# Mutating a minibinder against a phage protein

The target is a phage protein of the N4 Gp49/phage Sf6 gene 66 family, from Pseudomonadota.

Target sequence: MTEMTDEQLEKAIEDQPHEKVTKEGIDARIADVSYTVLQDSTVTICNIVLDNGFSVRGESACVDPRNFNMQVGREIAYRDAFNKLWQLEGYLLVERIYKSH

Starting binder sequence: SIKDGPRQLANIIANSESIEEIVNGLVDLVEDNPQYIKELKPVVLNLVEIFQQGDVDEAIEFLEKVIEEMDVSDDFKEFLREVIEEIKASQ

Here is the predicted structure of the unmutated complex.
Amino acid sequence: MTEMTDEQLEKAIEDQPHEKVTKEGIDARIADVSYTVLQDSTVTICNIVLDNGFSVRGESACVDPRNFNMQVGREIAYRDAFNKLWQLEGYLLVERIYKSH
Amino acid sequence: SIKDGPRQLANIIANSESIEEIVNGLVDLVEDNPQYIKELKPVVLNLVEIFQQGDVDEAIEFLEKVIEEMDVSDDFKEFLREVIEEIKASQ
């Protein structure tokens, strides 16, 4: 195993890409996903629970009940919930950067 | 370097196509502009929320509110004015 000099390590740190939020990083935090169609409606709620117990909800609705499709409703609701995870993870990363200054 | 900051933010607001691009673009902006880190924090957090609505005009209105109402440095106000000009030029 080749040892890095202090100068080589310092340059490698400077050249590292910016820390990013990624879909894969968010996926790794998800512990559970569940769905409910609200009574007497076309509203599908997706609940995503994270590994720390925090949860977000997303929703979908079909304006014309004749177009209701459970799998489409679930997919849209899931994507809506997942977008909220992007916001939360972005907030956490910005907070970490802020606290490091 | 300092030369790219306002154009960087304007591009994020005007040209991002996904929440991933907005979030990571704004994170990069904070990292690239440490001289404004305290002032950028509320701007970034609000812009992530505004992007959920997909409205560039609301982002501009928010930046104008920051310039007019918040106790921020004159340098940061000029930074934001340049951002607004760049966004409008790209529309």

Every structure and binding effect described here is predicted by computation rather than measured.

## Variant 1

Binder Asn24 in helix 2 goes to Ser, and Pro34 in helix 3 to Ala. The starting design has no reliable placement on the target, so neither residue has assignable contacts. The variant ranks worse. It also lacks a reliable placement, leaving no contacts to explain the decline. The starting sequence remains the working design.

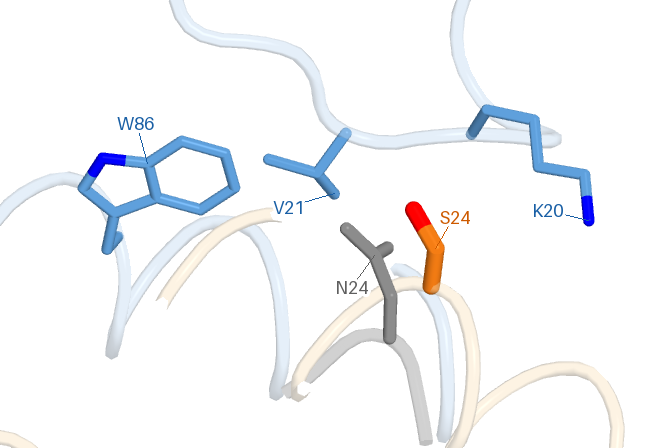
Asn24 to Ser, with the old side chain gray, the new one orange, and target Lys20, Val21 and Trp86 blue. Dashes in these pictures mark polar contacts in a single prediction; some don't hold up in repeat predictions, and the text doesn't count them.

## Variant 2

The mutations are Ile2 to Pro in a binder loop and Glu31 to Tyr in helix 2, again with no known contacts beforehand. The variant is predicted to bind far better and becomes the working design.

Tyr31 lies against target His18 and Ile97 and hydrogen-bonds to the backbone of target Glu19, while Pro2 makes no lasting contact. The aromatic ring plausibly anchors the binder by bridging a target loop and helix, although the two mutations are not tested separately.

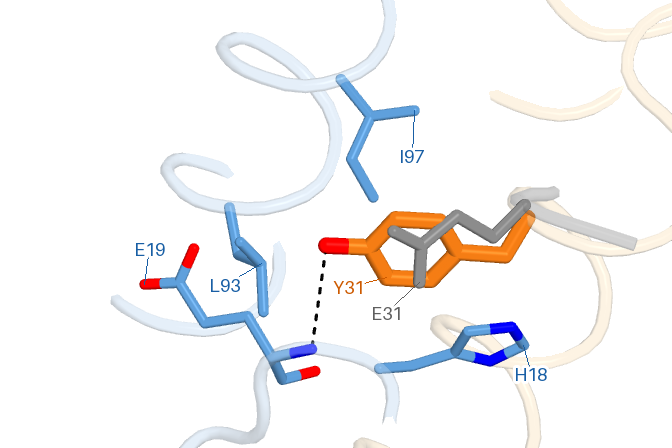
Glu31 to Tyr, with target His18, Glu19, Leu93 and Ile97.

## Variant 3

Helix 2 receives Glu20 to Leu, Asp28 to Gln and Tyr31 to Asn. Glu20 touches target Trp86, Asp28 hydrogen-bonds to target His18, and Tyr31 spans target His18, Glu19 and Ile97. The variant ranks far worse and is dropped. It has no dependable docking position. Loss of the ring is a likely cause, but either other mutation may contribute.

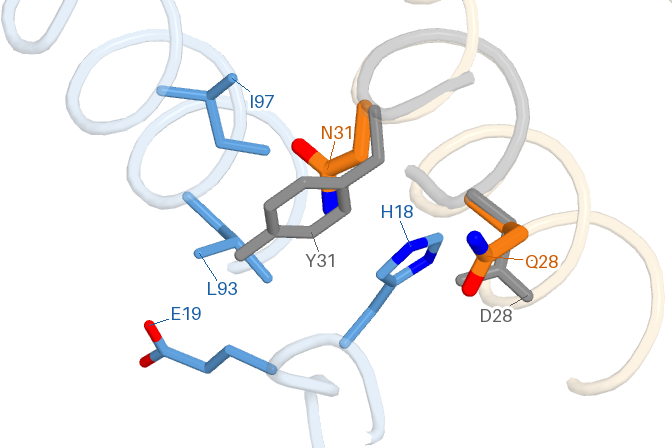
Tyr31 to Asn and Asp28 to Gln, laid onto the earlier pose, with target His18, Glu19, Leu93 and Ile97.

## Variant 4

In helix 3, Val43 to Ile and Val44 to Ile each add a carbon. Val43 has no lasting target contact, and Val44 only grazes target Val94. The variant is superior by the score, and both mutations are carried forward.

Ile44 rests against target Tyr91 and Val94, while Ile43 stays out of the interface. Better filling of this hydrophobic patch by Ile44 is the likelier source of the gain.

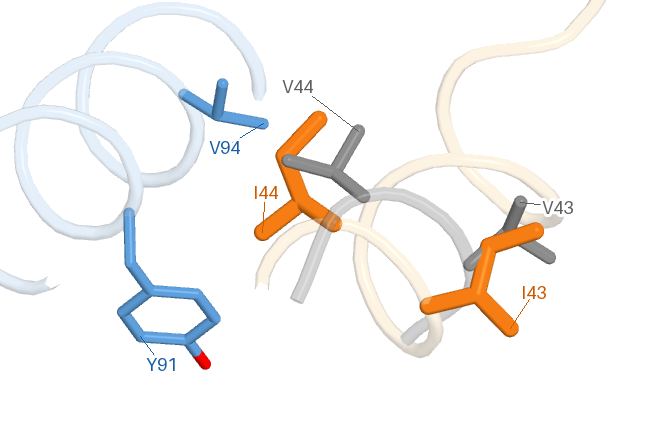
Val44 to Ile and Val43 to Ile, with target Tyr91 and Val94.

## Variant 5

Ile19 to Lys and Tyr31 to His both fall in helix 2. Ile19 lies against target Asn83 and Trp86, and Tyr31 against target His18 and Ile97. Predicted binding is far worse, so the working design stands. No reliable complex emerges, perhaps because a charge replaces hydrophobic packing at one end of the helix while the ring shrinks at the other.

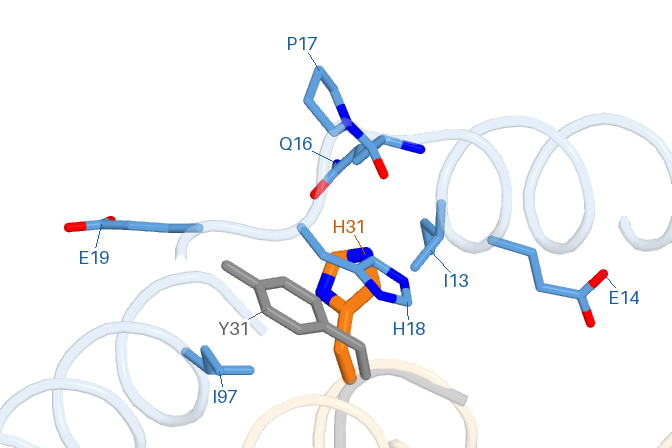
Tyr31 to His, laid onto the earlier pose, with target residues including His18, Glu19 and Ile97.

## Variant 6

Val23 to His in helix 2 accompanies Val48 to Ile in helix 3. Val23 contacts target Val21 and Trp86, and Val48 contacts target Gln87. The variant is far inferior by the score and is set aside. Its placement is uncertain. A larger, polar histidine probably fits poorly between two hydrophobic groups, though Ile48 cannot be cleared of a part.

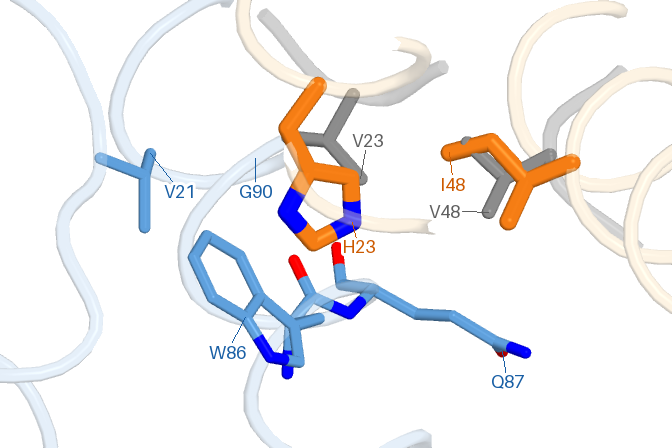
Val23 to His and Val48 to Ile, laid onto the earlier pose, with target Val21, Trp86, Gln87 and Gly90.

## Variant 7

This variant pairs Glu20 to Leu with Lys41 to Arg. Glu20 touches target Trp86; Lys41, in helix 3, lies along target Val94, Glu95 and Tyr98 and forms a salt bridge with the glutamate. It ranks far worse and is not kept.

Both new residues preserve these contacts, but Arg41 comes near the like charge of target Lys99. Binder Asp28 loses its hydrogen bond to target His18, and the start of helix 3 picks up target Glu10 and Ile13. Repulsion or a shifted fit may be responsible, and Leu20 remains a suspect.

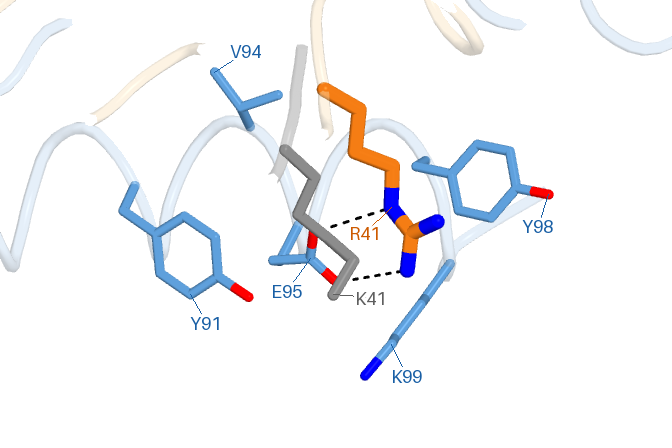
Lys41 to Arg, with target Tyr91, Val94, Glu95, Tyr98 and Lys99.

## Variant 8

Helix 3 takes Pro34 to Lys and Leu45 to Lys. Pro34 touches target His101, and Leu45 covers target Gln87 and Tyr91. The variant is predicted to bind far worse and is discarded. Lys34 still meets target His101, joined by binder Ile37, but Lys45 merely brushes target Gln87. Losing leucine's packing against the tyrosine ring is the likeliest cost.

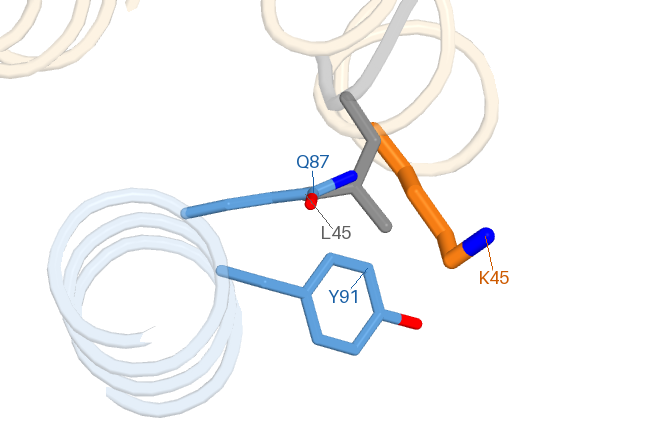
Leu45 to Lys, with target Gln87 and Tyr91.

## Variant 9

Ile19 to Ala shortens the side chain beside target Asn83 and Trp86, and Tyr31 to Asp replaces the ring beside target His18 and Ile97. The variant ranks far worse, leaving the working design unchanged. The binder cannot be placed with confidence, plausibly because both ends of helix 2 give up nonpolar surface.

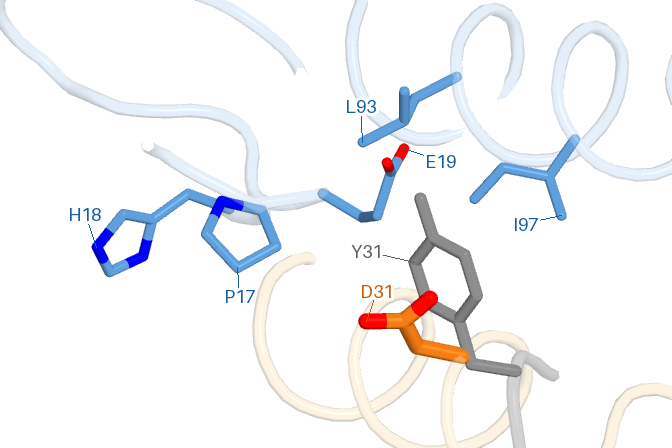
Tyr31 to Asp, with target Pro17, His18, Glu19, Leu93 and Ile97.

## Variant 10

Ser16 to Gln in a loop joins Glu39 to Asn and Leu40 to Ile in helix 3. None of the old residues touches the target consistently. The variant ranks about the same and is not adopted. The new residues also stay clear, which may explain the tolerance. Added contacts between binder Pro34 and target Glu10 and Ile13 bring no evident benefit.

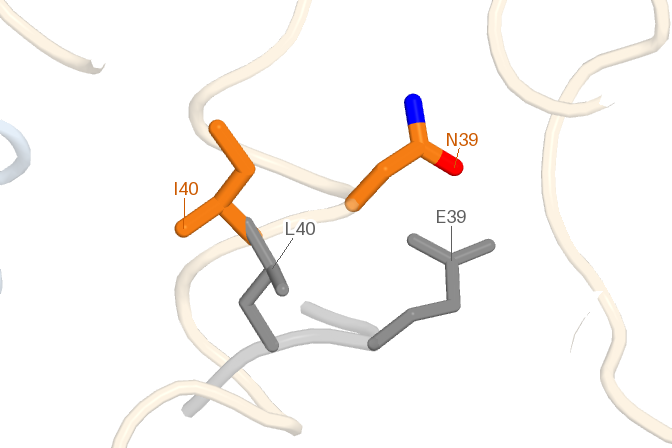
Leu40 to Ile and Glu39 to Asn, with no target residue close enough to draw.

## Variant 11

The mutations are Val30 to Ala in helix 2, and Ile37 to Ala and Lys41 to Gly in helix 3. Val30 touches target Val94 and Ile97, and Ile37 touches target Ile97 and Tyr98. Lys41 lies along target Val94 and Tyr98 and pairs with target Glu95. The variant is predicted to bind better and becomes the working design.

Both alanines keep their predecessors' partners, while Gly41 only skims target Tyr91 and Val94. Binder Pro42 now meets target Tyr91, Ile44 reaches target Gly90, and the Leu45 backbone hydrogen-bonds to target Gln87. Smaller side chains appear to let helix 3 settle closer, outweighing the lost salt bridges from Lys41 to target Glu95 and from Asp28 to target Lys20. No single mutation can be credited.

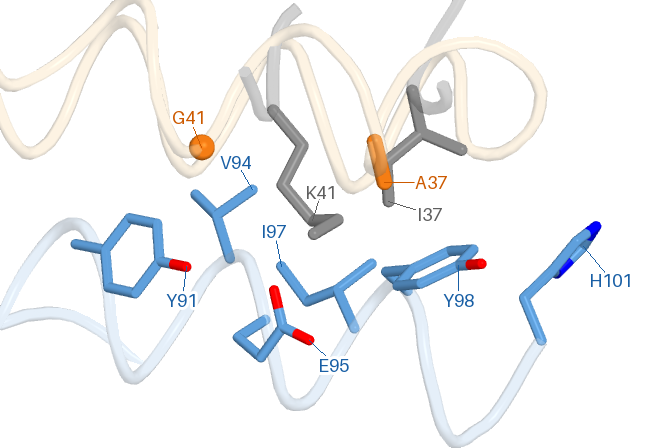
Ile37 to Ala and Lys41 to Gly, with target Tyr91, Val94, Glu95, Ile97, Tyr98 and His101.

## Variant 12

Ile19 to Phe and Leu26 to Lys in helix 2 come with Leu45 to Trp. Ile19 contacts target Asn83 and Trp86, Leu26 grazes target Val94, and Leu45 engages target Gln87 and Tyr91. The variant is far inferior by the score and is dropped.

Phe19 adds target Gln87, Lys26 still grazes the valine, and Trp45 retains only target Tyr91. Binder Ala30 gains target Tyr98, but binder Lys38, Pro42 and Ile44 lose contacts. The bulky rings may pry helix 3 away, and Lys26 may disturb the binder's fold.

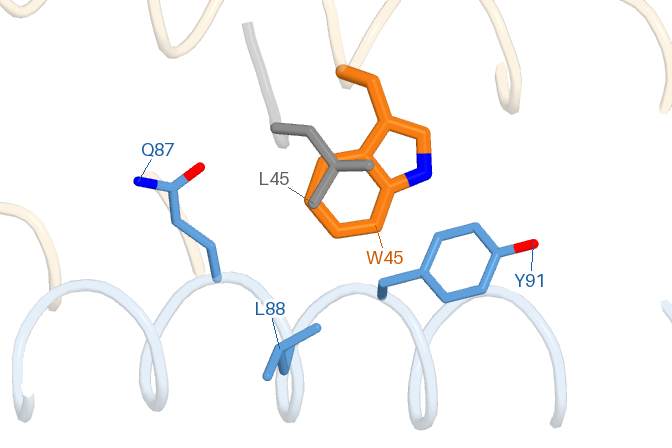
Leu45 to Trp, with target Gln87, Leu88 and Tyr91.

## Variant 13

Tyr31 to Leu changes the residue spanning target His18, Glu19 and Ile97, and Lys38 to Ala changes a helix 3 contact with target Tyr98. The variant ranks worse and is not kept. Ala38 keeps its partner, but Leu31 holds only target Ile97, and binder Asp28 loses its hydrogen bond to target His18. Leucine seems to serve the target helix while letting go of the loop.

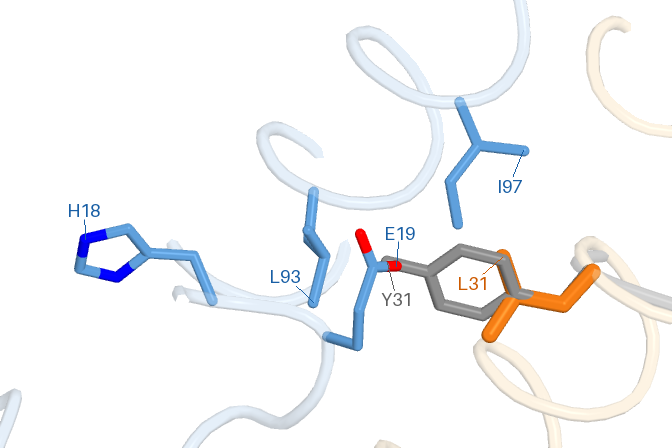
Tyr31 to Leu, with target His18, Glu19, Leu93 and Ile97.

## Variant 14

Here Tyr31 to His is combined with Lys38 to Arg and Leu40 to Tyr. Tyr31 bridges the target loop and helix, Lys38 touches target Tyr98, and Leu40 brushes target Val94. Predicted binding is worse, and the working design stands.

Arg38 and Tyr40 behave like their predecessors. His31 keeps target His18 and Ile97 but misses Glu19, and binder Pro42 leaves target Tyr91. The smaller ring may cover too little of the loop.

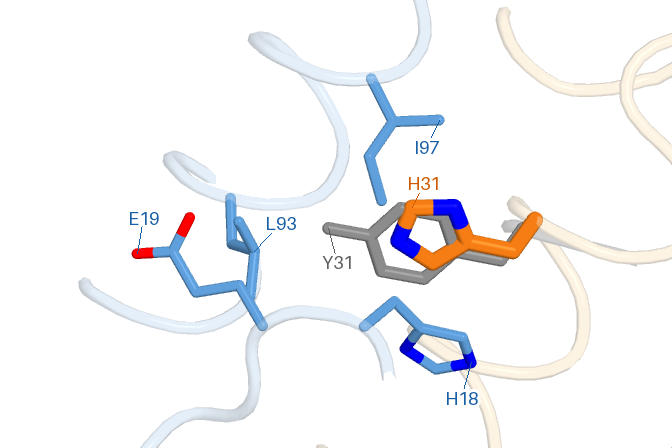
Tyr31 to His, with target His18, Glu19, Leu93 and Ile97.

## Variant 15

Ile12 to Ser alters a helix 1 residue with no lasting target contact, and Leu40 to Ile alters one that skims target Val94. The variant is inferior by the score and is set aside.

Ile40 meets the valine more fully and binder Asp28 regains its salt bridge to target Lys20, but Tyr31 loses its hydrogen bond and Pro42 its contact with target Tyr91. Ser12 stays off the interface. The contacts give no clear explanation; the serine may weaken the binder's internal packing.

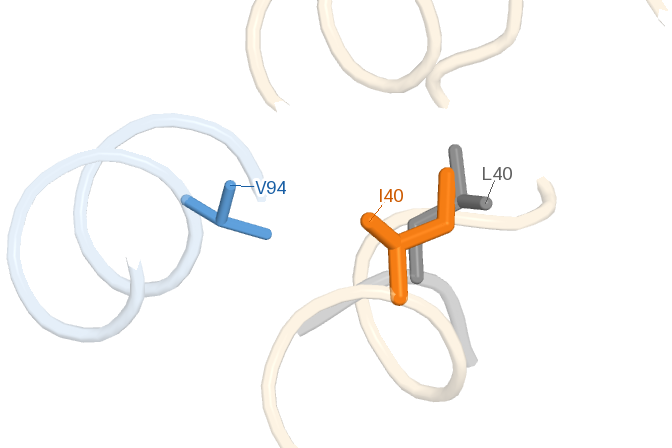
Leu40 to Ile, with target Val94.

## Variant 16

Asn15 to Leu in helix 1 and Ser16 to Gln in the following loop replace residues without consistent target contacts. The variant ranks worse and is discarded.

Leu15 grazes target Asn83, and Gln16 packs against and hydrogen-bonds to target Arg79 and Asn83. Binder Gln8 reaches target Ala61 and Ile76, and Leu9 reaches target Glu75, while Pro42 leaves target Tyr91. The added contacts may reflect a tilt toward helix 1 that fits less well overall.

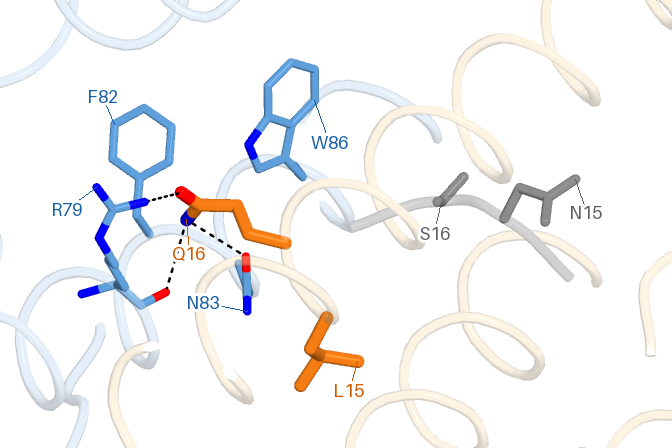
Ser16 to Gln and Asn15 to Leu, with the old binder laid onto the new pose beside target Arg79, Phe82, Asn83 and Trp86.

## Variant 17

The mutations are Glu20 to Leu, Asn24 to Tyr and Gly41 to Met. Glu20 touches target Trp86, and Gly41 skims target Tyr91 and Val94. Asn24 lies against target Lys20 and Val21, hydrogen-bonding to the valine's backbone. The variant is predicted to bind far worse and is dropped. It has no trustworthy placement. Added bulk may crowd both helices off the target, though Leu20 also appears in two earlier large declines.

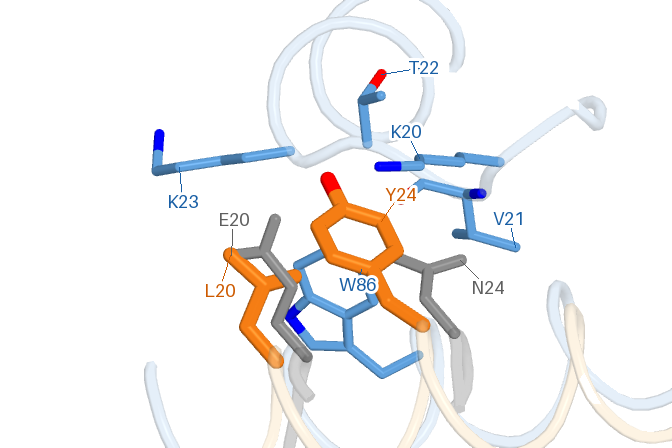
Asn24 to Tyr and Glu20 to Leu, laid onto the earlier pose, with target residues including Lys20, Val21 and Trp86.

## Variant 18

Helix 3 receives Leu40 to Glu, Val48 to Pro and Glu49 to Gln. Leu40 brushes target Val94, while Val48 rests on target Gln87 and Glu49 just reaches it. The variant is about level by the score and is not adopted.

Glu40 and Pro48 keep the old contacts, and the Gln49 backbone hydrogen-bonds to target Gln87. Binder Ile44 trades target Val94 for Tyr91, and binder Pro42 and Leu45 lose some packing. Gains and losses may simply cancel.

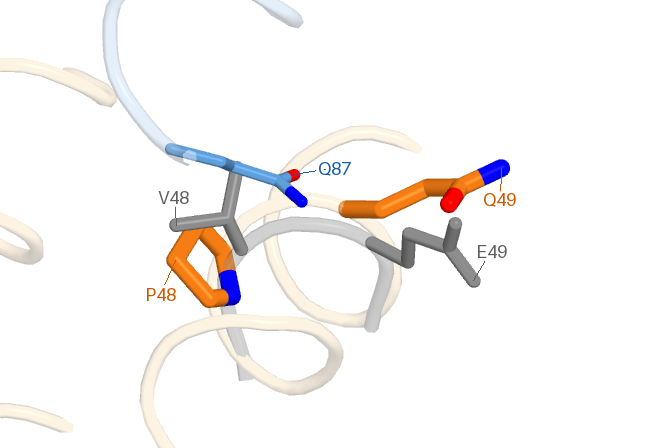
Val48 to Pro and Glu49 to Gln, with target Gln87.

## Variant 19

Ser16 to Gln, at a loop position clear of the target, is paired with Leu40 to Ile, at the edge of target Val94. Predicted binding is about the same, and the working design stays.

Gln16 makes no lasting contact, Ile40 packs against the valine, and binder Ile44 gains target Gln87. Binder Val23 loses target Val21, Ala30 loses target Ile97, and Tyr31 loses its hydrogen bond. The tolerance of this pair suggests that Ser12 and Leu15 lie behind the declines in variants 15 and 16.

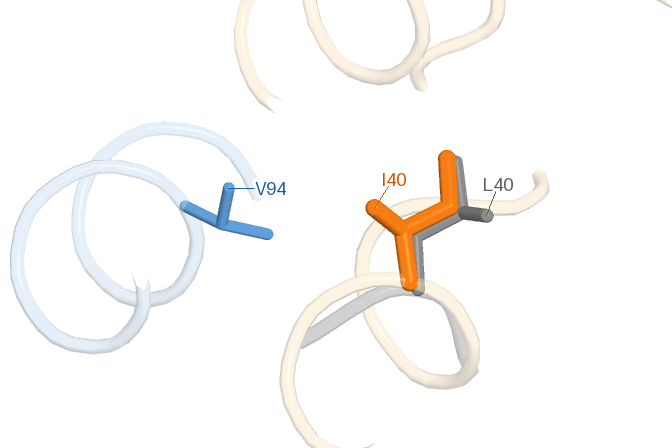
Leu40 to Ile, with target Val94.

## The final design

The best design is variant 11, which ranks far better than the start and has a confidently predicted interface. It carries Ile2 to Pro, Val30 to Ala, Glu31 to Tyr, Ile37 to Ala, Lys41 to Gly, Val43 to Ile and Val44 to Ile.

Final binder sequence: SPKDGPRQLANIIANSESIEEIVNGLVDLAYDNPQYAKELGPIILNLVEIFQQGDVDEAIEFLEKVIEEMDVSDDFKEFLREVIEEIKASQ

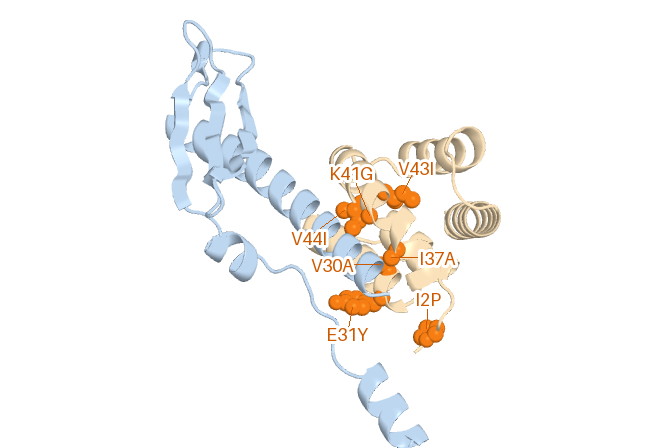
The final complex, with the target pale blue, the binder pale orange, and side chains that differ from the start as orange spheres.

## What this target wants from a binder

The predictions favor two binder helices laid against the target's helical face from Asn83 to Tyr98, with helix 2 also holding the target loop from His18 to Val21. Since the mutations come in groups, preferences at single positions are inferences.

On binder helix 2, the clearest preference is tyrosine at position 31. Its reach across target His18, Glu19 and Ile97 may matter more than its hydrogen bond, which variant 19 loses at no net cost. Aliphatic Ile19 and Val23, together with Glu20, suit target Trp86, while short polar Asn24 and Asp28 hydrogen-bond to the loop.

Small residues at binder positions 30, 37 and 41 are favored as a set opposite target Val94, Ile97 and Tyr98. Binder Pro42, Ile44 and Leu45 then supply moderately sized nonpolar surfaces around target Gly90, Tyr91 and Val94. Binder positions 16, 39, 40, 48 and 49 tolerate some change.

The predictions disfavor designs that replace binder Tyr31, put leucine at 20, introduce polar or charged groups at 12, 19, 23 or 45, or add bulk at 24, 41 or 45. A close fit of the two helices appears to count for more than salt bridges or extra contacts at the rim.